Designing a nanobody against a DUF3060 protein

The nanobody covers a patch of strands and loops on a DUF3060 domain-containing protein from Sphingomonadaceae. There, a strand bearing tryptophan and arginine runs into a loop of proline, glycine and lysine, offering both nonpolar surface and positive charge. All structures and outcomes here are computed predictions, unverified by experiment.

Target sequence: MANKSSFRIAATGAALFACVAVMTPAHAQAVLEGSGEHSTLDCAAGKASVTGTDNQVTVEGACTHLTVEGSGNVVTAQMAAQSTIKVEGISNKVSWRTPGKTAPKVSSAGVGNSVTRAR

Starting nanobody: EVQLVESGGGLVQPGGSLRLSCAASGFTFSKYYMSWVRQAPGKGLEWIGTITDDGLLFYNPSLKSLVTISRDNSKNTLYLQMNSLRAEDTATYYCAALDGEGEYSDDGGYDYWGQGTTVTVSS

Here is the predicted structure of the unmutated complex.
């Protein structure tokens, strides 16, 4: 327990100078968890995840991985040339585009899901 | 006959900027995805980015901050703006075209390629 008001120090930051690890997360993972949201995610060429119910999501950034879990989600996604899309749940609709003729690898489980190329 | 003709290459100093053009003919430009690809001396092909027929942009993430791709369908021309150029950007730059309505496959590839324009970044 640090001195109360002082969530300080004691953290013994001694030597931390030598131990300052640059905490760079691996490629940012864009995440939406919600219900009835209308949102845009930018995966910045990394991963995106949409979880919940009846969300309408536009996913940008040429994602390498997209996961959609839940019910009634509608997702439009920019996917990288080598990418994967995983959908689990009920009545999710994912429309994707890639920069070429190579489609994402798709895994879909559940009922009534649709994963198709957008126009 | 399909032609893709790149222009705008040349010698540029480090830190400089350059705009490349690709003039297209012989196909319906507005229905094609257009891409830039480069090849540095002694290296393999490196994809830079793609602009779809309706203007959606895909970029190589390692180059995204340095380049901007655009197209002008009224002039059948694809553009590549490059900024903050470094010696490692020395390469032959190619434009390539792909029918956006084509069948998907694991083999992916471009329908047409230009002959390339050479960019040299040197003091």
């Amino acid at each position: 327990m640090a001195n109360k008001s002082s969530f300080r120090i004691a953290a013994t930051g001694a030597a931390l100078f030598a131990c300052v690890a640059v905490m760079t997360p691996a490629h940012a993972q864009a995440v939406l968890e919600g219900s009835g949201e209308h949102s845009t995610l930018d995966c910045a060429a990394g991963k995106a995840s949409v979880t919940g119910t009846d969300n309408q999501v536009t996913v940008e950034g040429a994602c390498t991985h997209l996961t959609v879990e839940g019910s009634g989600n509608v997702v439009t996604a920019q996917m990288a040339a080598q990418s994967t899309i995983k959908v689990e749940g009920i009545s999710n609709k994912v429309s994707w585009r890639t920069p070429g003729k190579t489609a994402p690898k798709v895994s879909s489980a559940g009922v009534g899901n649709s994963v198709t190329r957008a126009r | 006959e399909v032609q893709l003709v790149e222009s705008g290459g040349g010698l540029v100093q480090p830190g400089g900027s350059l705009r490349l053009s690709c003039a297209a003919s012989g196909f319906t430009f507005s229905k094609y995805y257009m891409s830039w690809v480069r090849q540095a001396p002694g290296k393999g092909l490196e994809w830079i980015g793609t602009i779809t027929d309706d203007g959606l942009l895909f970029y190589n993430p390692s180059l995204k901050s340095l380049v901007t791709i655009s197209r002008d369908n009224s002039k059948n021309t694809l553009y590549l703006q490059m900024n903050s150029l470094r010696a490692e950007d020395t390469a032959t730059y190619y434009c390539a075209a792909l029918d956006g309505e084509g069948e998907y496959s694991d083999d992916g590839g471009y329908d047409y390629w230009g002959q390339g324009t050479t960019v040299t970044v040197s003091s």

Residues are numbered sequentially along each chain, without an antibody numbering scheme. Each design makes replacements in the template, the best binder so far.

In the binder, T52 of CDR2 rests on target R97, and S105 of CDR3 shares a backbone hydrogen bond with target K101. Does T52->Y/S105->Y bind more tightly or more loosely than the template?

Result: Far more loosely, by prediction, and with no reliable pose. Two rings in place of small side chains may crowd the interface.

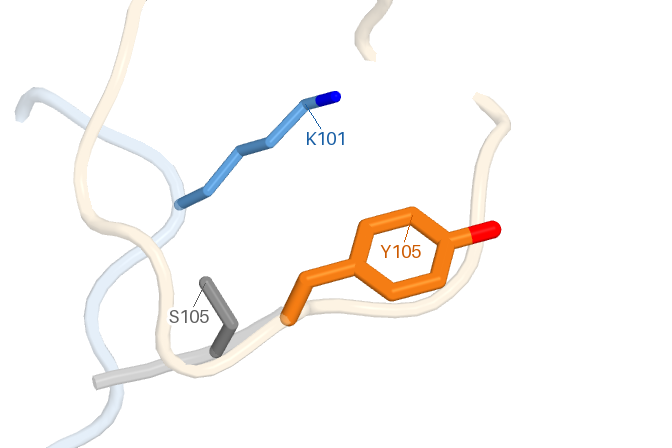
S105->Y beside target K101, with the old side chain gray, the new one orange and target residues blue. Throughout, dashed lines are the polar contacts of just the one model drawn; only those that persist from model to model count as bonds in the text.

Binder T52 meets target R97, while D107 in CDR3 has no steady partner. Is T52->Y/D107->Y worth making?

Result: Probably not; binding is predicted to fall sharply. The pair adds bulk and removes an acid near a basic patch, but without a dependable pose the cause is unclear.

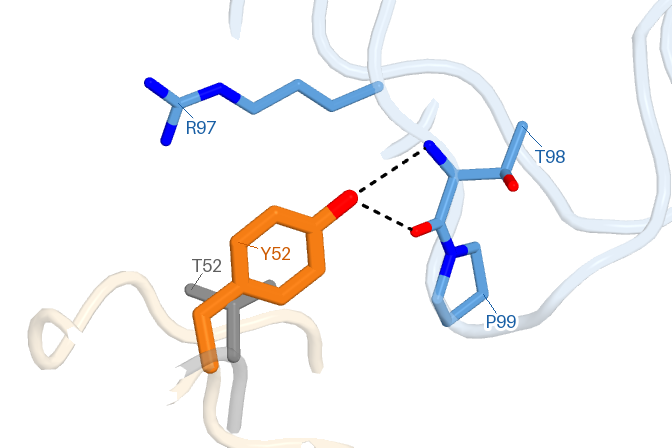
T52->Y with target R97, T98 and P99.

Binder Y104 in CDR3 lies against target W96, K101, T102, A103 and R117, hydrogen bonding to R117 and the target G100 backbone. Is T52->Y/Y104->R, which also alters the contact with target R97, an upgrade?

Result: No, it is a large predicted downgrade, with no settled placement. Arginine plausibly suits this site poorly, removing a ring and bringing positive charge to positive neighbors.

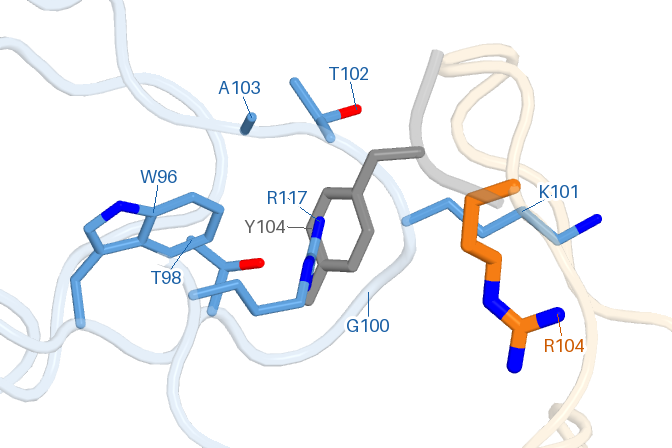
Y104->R among target W96, K101, T102 and R117.

In CDR2, T50 touches target P99 and D53 forms a salt bridge with target R97. If T50->L/D53->E were made, would binding suffer?

Result: Yes, predicted binding suffers badly, and no clear pose emerges. The charge is preserved, so the larger side chains may simply fit less well.

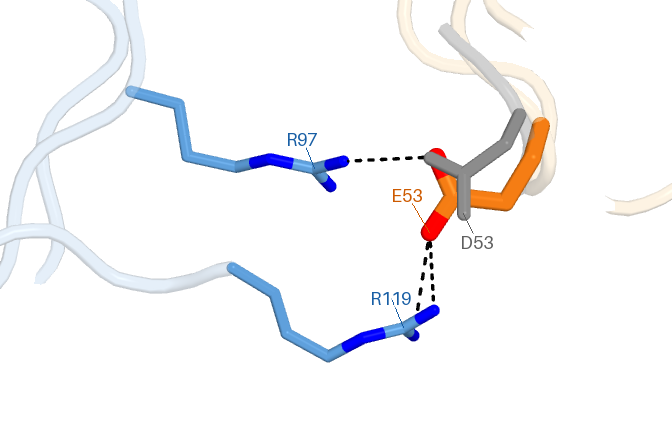
D53->E near target R97 and R119.

In CDR3, D106 only grazes target T102, and G108 brushes target K101 and T102. Does D106->G/G108->D tighten or loosen binding?

Result: It tightens predicted binding, and this design becomes the template. The pose shifts, with binder G106 bonding backbone to backbone with target K101, and binder D108 hydrogen bonding to target T102. Binder D54 gains a salt bridge to target R119, while D53 loses its bridge to target R97. Relocating the flexible glycine and the acid may help CDR3 follow the target loop.

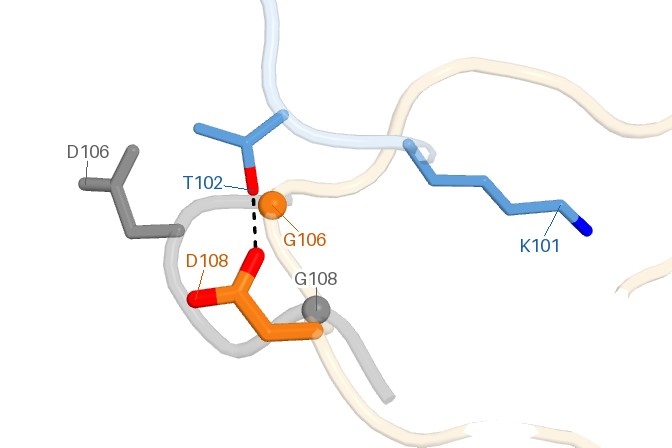
D106->G/G108->D with target K101 and T102, the old binder laid onto the new pose.

Y33 in CDR1 hydrogen bonds to target R97 and leans on target P99. Binder Y104 still lies by target W96 and R117, and now bonds to target T98. Is Y33->W/Y104->R worthwhile?

Result: Probably not; a steep fall in binding is expected, and the pose is uncertain. Both designs with arginine at 104 fare badly, suggesting that the tyrosine matters, though neither isolates it.

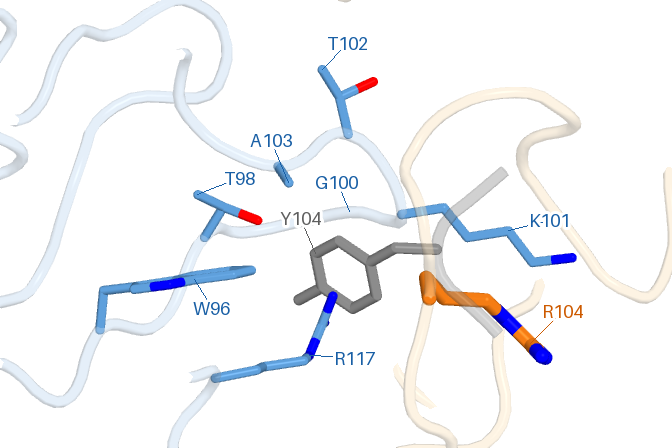
Y104->R with target W96, T98, K101 and R117.

In CDR2, T52 now only skims target R97, while L56 sits against target Q78 and R97. Is T52->Y/L56->Q a step up from the template?

Result: No, it is a long step down in predicted binding, with no trustworthy pose. Polar glutamine may cover the hydrocarbon stem of target R97 less well than leucine.

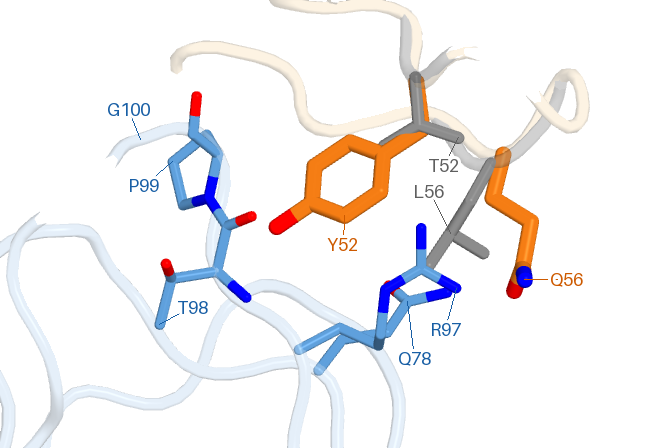
T52->Y/L56->Q near target Q78, R97 and T98, the variant laid onto the earlier design's pose.

Binder S105 retains its backbone bond to target K101, and T52 its light touch on target R97. Would T52->Y/S105->Y hurt binding on this template?

Result: Yes, modelled binding weakens greatly. In a shifted pose, binder Y52 contacts target R97 and T98 and bonds to the T98 backbone, while Y105 lies against target K101 without the backbone bond. Binder Y33 loses its hold on target R97 and P99, and D54 its packing against target R119. These losses seem to outweigh the gains.

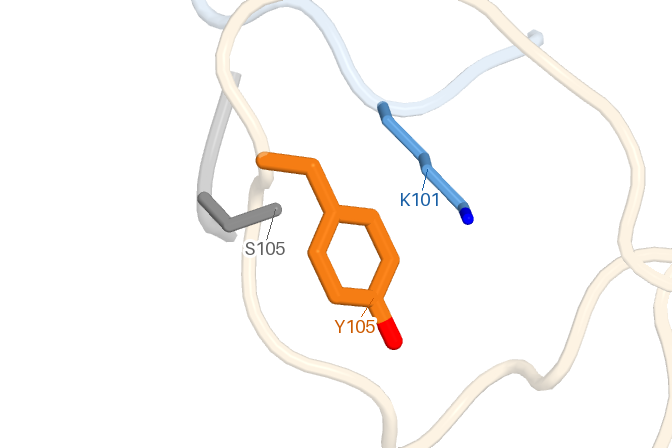
S105->Y beside target K101, the old binder laid onto the new pose.

Binder Y33 engages target R97 and P99, whereas L57 in CDR2 hardly reaches target Q78. Does Y33->W/L57->K hold the target more firmly or less?

Result: Much less firmly, the prediction says, and the binder finds no definite position. Added positive charge may be unwelcome near this basic surface, but its effect cannot be separated from the larger ring's.

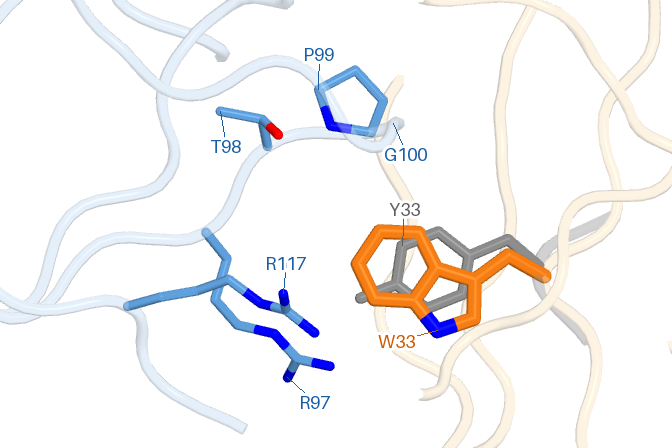
Y33->W with target R97, T98, P99 and G100.

Binder D54 in CDR2 forms salt bridges with target R97 and R119, and D108 in CDR3 bonds to target T102. Is there anything to gain from D54->E/D108->Q?

Result: Probably not; predicted binding drops heavily, leaving no reliable pose. These polar contacts may depend on aspartate's short reach, and glutamine also removes a negative charge.

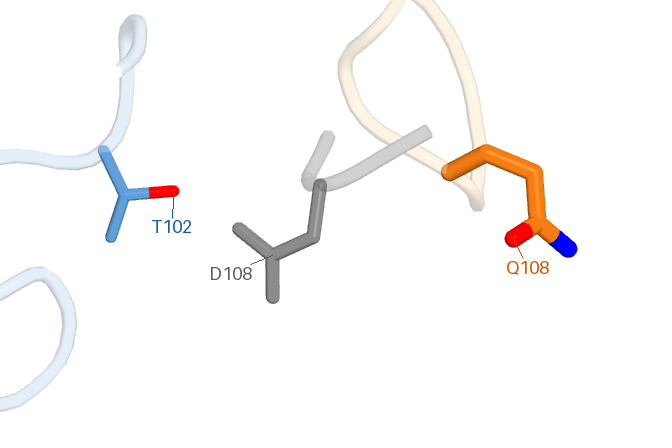
D108->Q beside target T102.

F58 in CDR2 spans target Q78, R97, T98 and P99, and the backbone of the binder's own G100, in CDR3, bonds to target R117. Is F58->Y/G100->D an upgrade?

Result: No, it is a major computed downgrade, with the placement unresolved. The added hydroxyl may be hard to bury, or CDR3 may need glycine's flexibility.

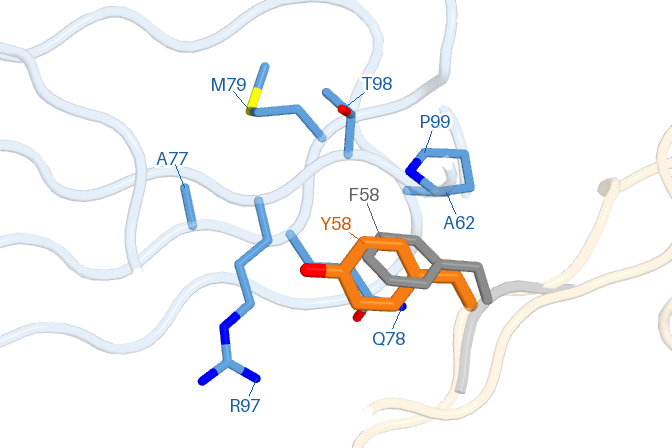
F58->Y among target Q78, R97, T98 and P99.

In CDR3, E103 makes only glancing contact with target K101, while D108 bonds to target T102. Would binding suffer under E103->D/D108->G?

Result: Yes, severely by prediction, and no convincing pose remains. Restoring glycine at 108 removes the acidic side chain and, with binder G106 present, may leave the loop too floppy. The shorter acid at 103 could also contribute.

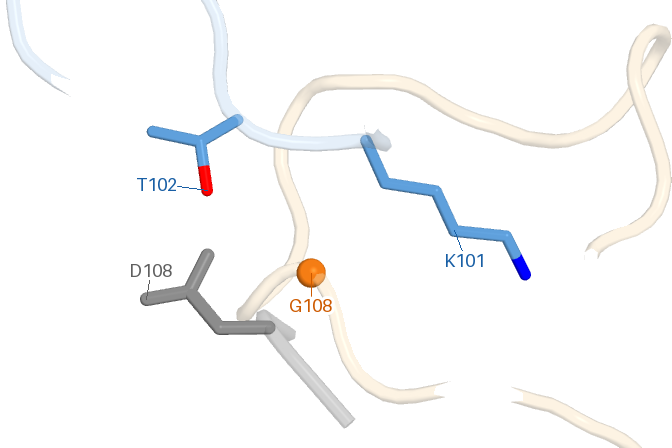
D108->G with target K101 and T102.

In CDR2, L57 grazes target Q78, and F58 covers that residue and target R97 through P99. Is binding tighter or looser with L57->Q/F58->E?

Result: It is expected to be far looser, and the pose is in doubt. Glutamate complements the target's charge, but probably cannot replace the ring's broad nonpolar face.

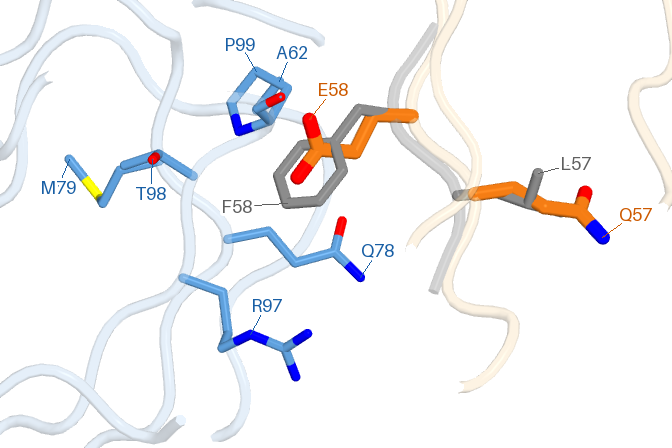
L57->Q/F58->E near target Q78, R97 and P99, the variant laid onto the earlier design's pose.

Y33 in CDR1 bonds to target R97 and rests on target P99, while T52 in CDR2 just brushes target R97. Is Y33->W/T52->Y worth making?

Result: Probably, yes. A gain in binding is predicted, and this design becomes the template. Binder W33 lies along target P99, G100 and K101, while Y52 meets target R97 and T98 and hydrogen bonds to the T98 backbone. Binder G102 gains a backbone bond to target K101, though T50 loses target P99 and D54 loses target R119.

Each replacement fares badly in its earlier pairings. The rings may complement each other, with Y52 covering target R97 as W33 extends along the loop, or their earlier partners may have caused those losses.

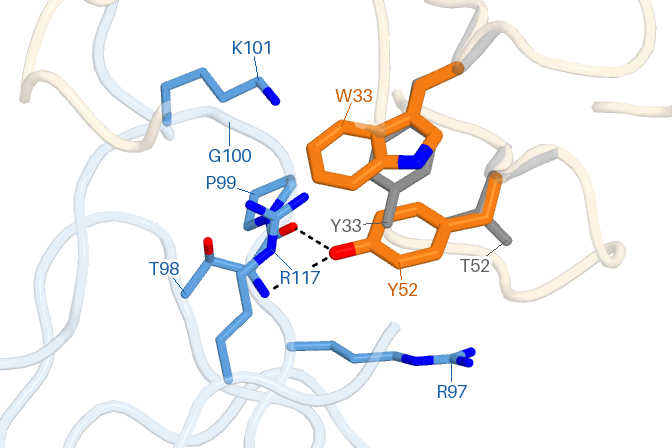
Y33->W/T52->Y with target R97 through K101 and R117, the old binder laid onto the new pose.

S105 and D107 in CDR3 now each touch target K101 only lightly. Does S105->Y/D107->Y improve on the template?

Result: No, it is a large predicted setback, with no dependable pose. Such faint contacts do not explain the loss, though two bulky rings might distort CDR3.

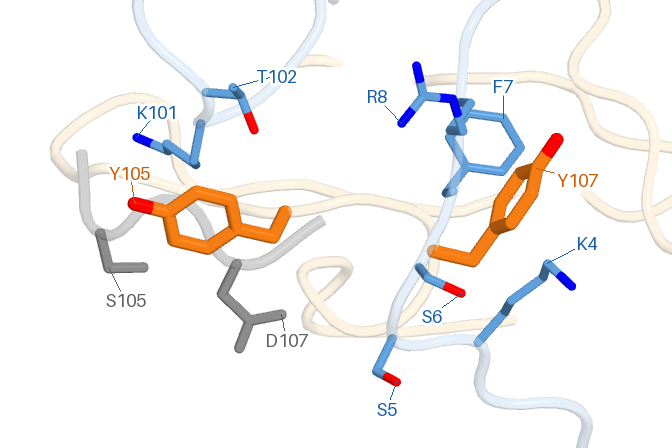
S105->Y/D107->Y near target F7, K101 and T102, the variant laid onto the earlier design's pose.

Binder F58 covers target Q78 and R97 through P99, while Y104 nestles among target W96, K101 and R117, bonding to target T98 and G100. Would F58->I/Y104->M weaken binding?

Result: Yes, predicted binding weakens drastically, and the placement is unclear. Both new residues are hydrophobic, so ring shape or the tyrosine's hydrogen bonding probably matters too.

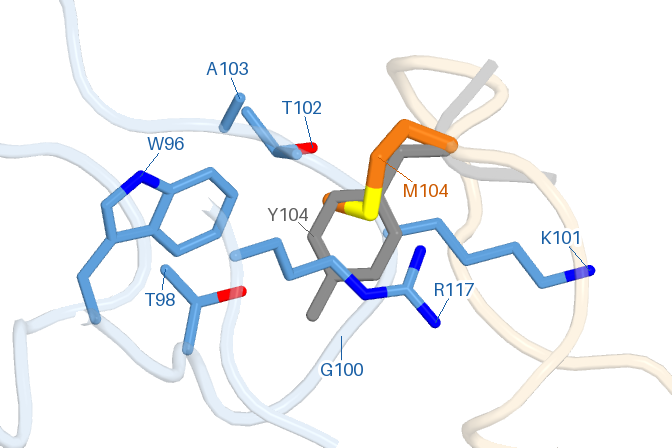
Y104->M among target W96, T98, K101 and R117.

The best design overall carries Y33->W/T52->Y/D106->G/G108->D. It is predicted to bind far better than the starting nanobody, with moderate confidence in the modelled interface.

Final sequence: EVQLVESGGGLVQPGGSLRLSCAASGFTFSKYWMSWVRQAPGKGLEWIGTIYDDGLLFYNPSLKSLVTISRDNSKNTLYLQMNSLRAEDTATYYCAALDGEGEYSGDDGYDYWGQGTTVTVSS

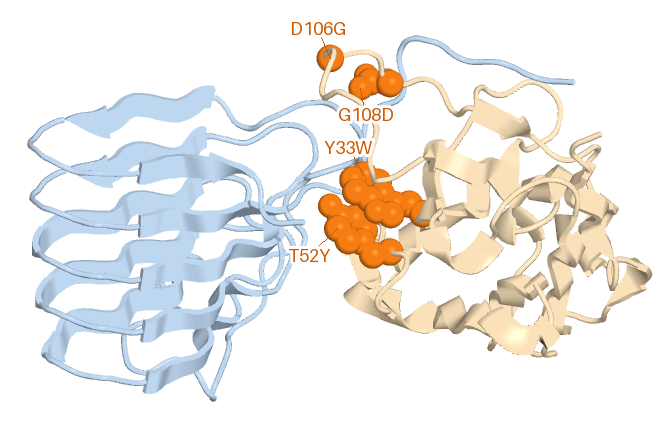
The whole final complex, with the target pale blue, the binder pale orange and side chains that differ from the start as orange spheres.

What does this target want from a binder? The predictions favor aromatic side chains around the target stretch from W96 to A103. Binder W33 and Y52, introduced together, follow that stretch, F58 spans target Q78 and P99, and Y104 combines packing with hydrogen bonds. In the binder framework, W47 meets target I9 and P99, while V37 joins Y110 of CDR3 against target F7.

They also favor a short acid at binder 54 and a nonpolar side chain at 56, both facing target R97. In CDR3, they favor aspartate at 108 and glycines at 100, 102 and 106, whose backbones bond to target K101 and, for the first two, R117.

The predictions argue against removing the rings at binder 58 and 104, adding positive charge, or putting bulky residues at 105 and 107. Because every replacement comes paired with another, these preferences are firmer for the combinations than for any single position.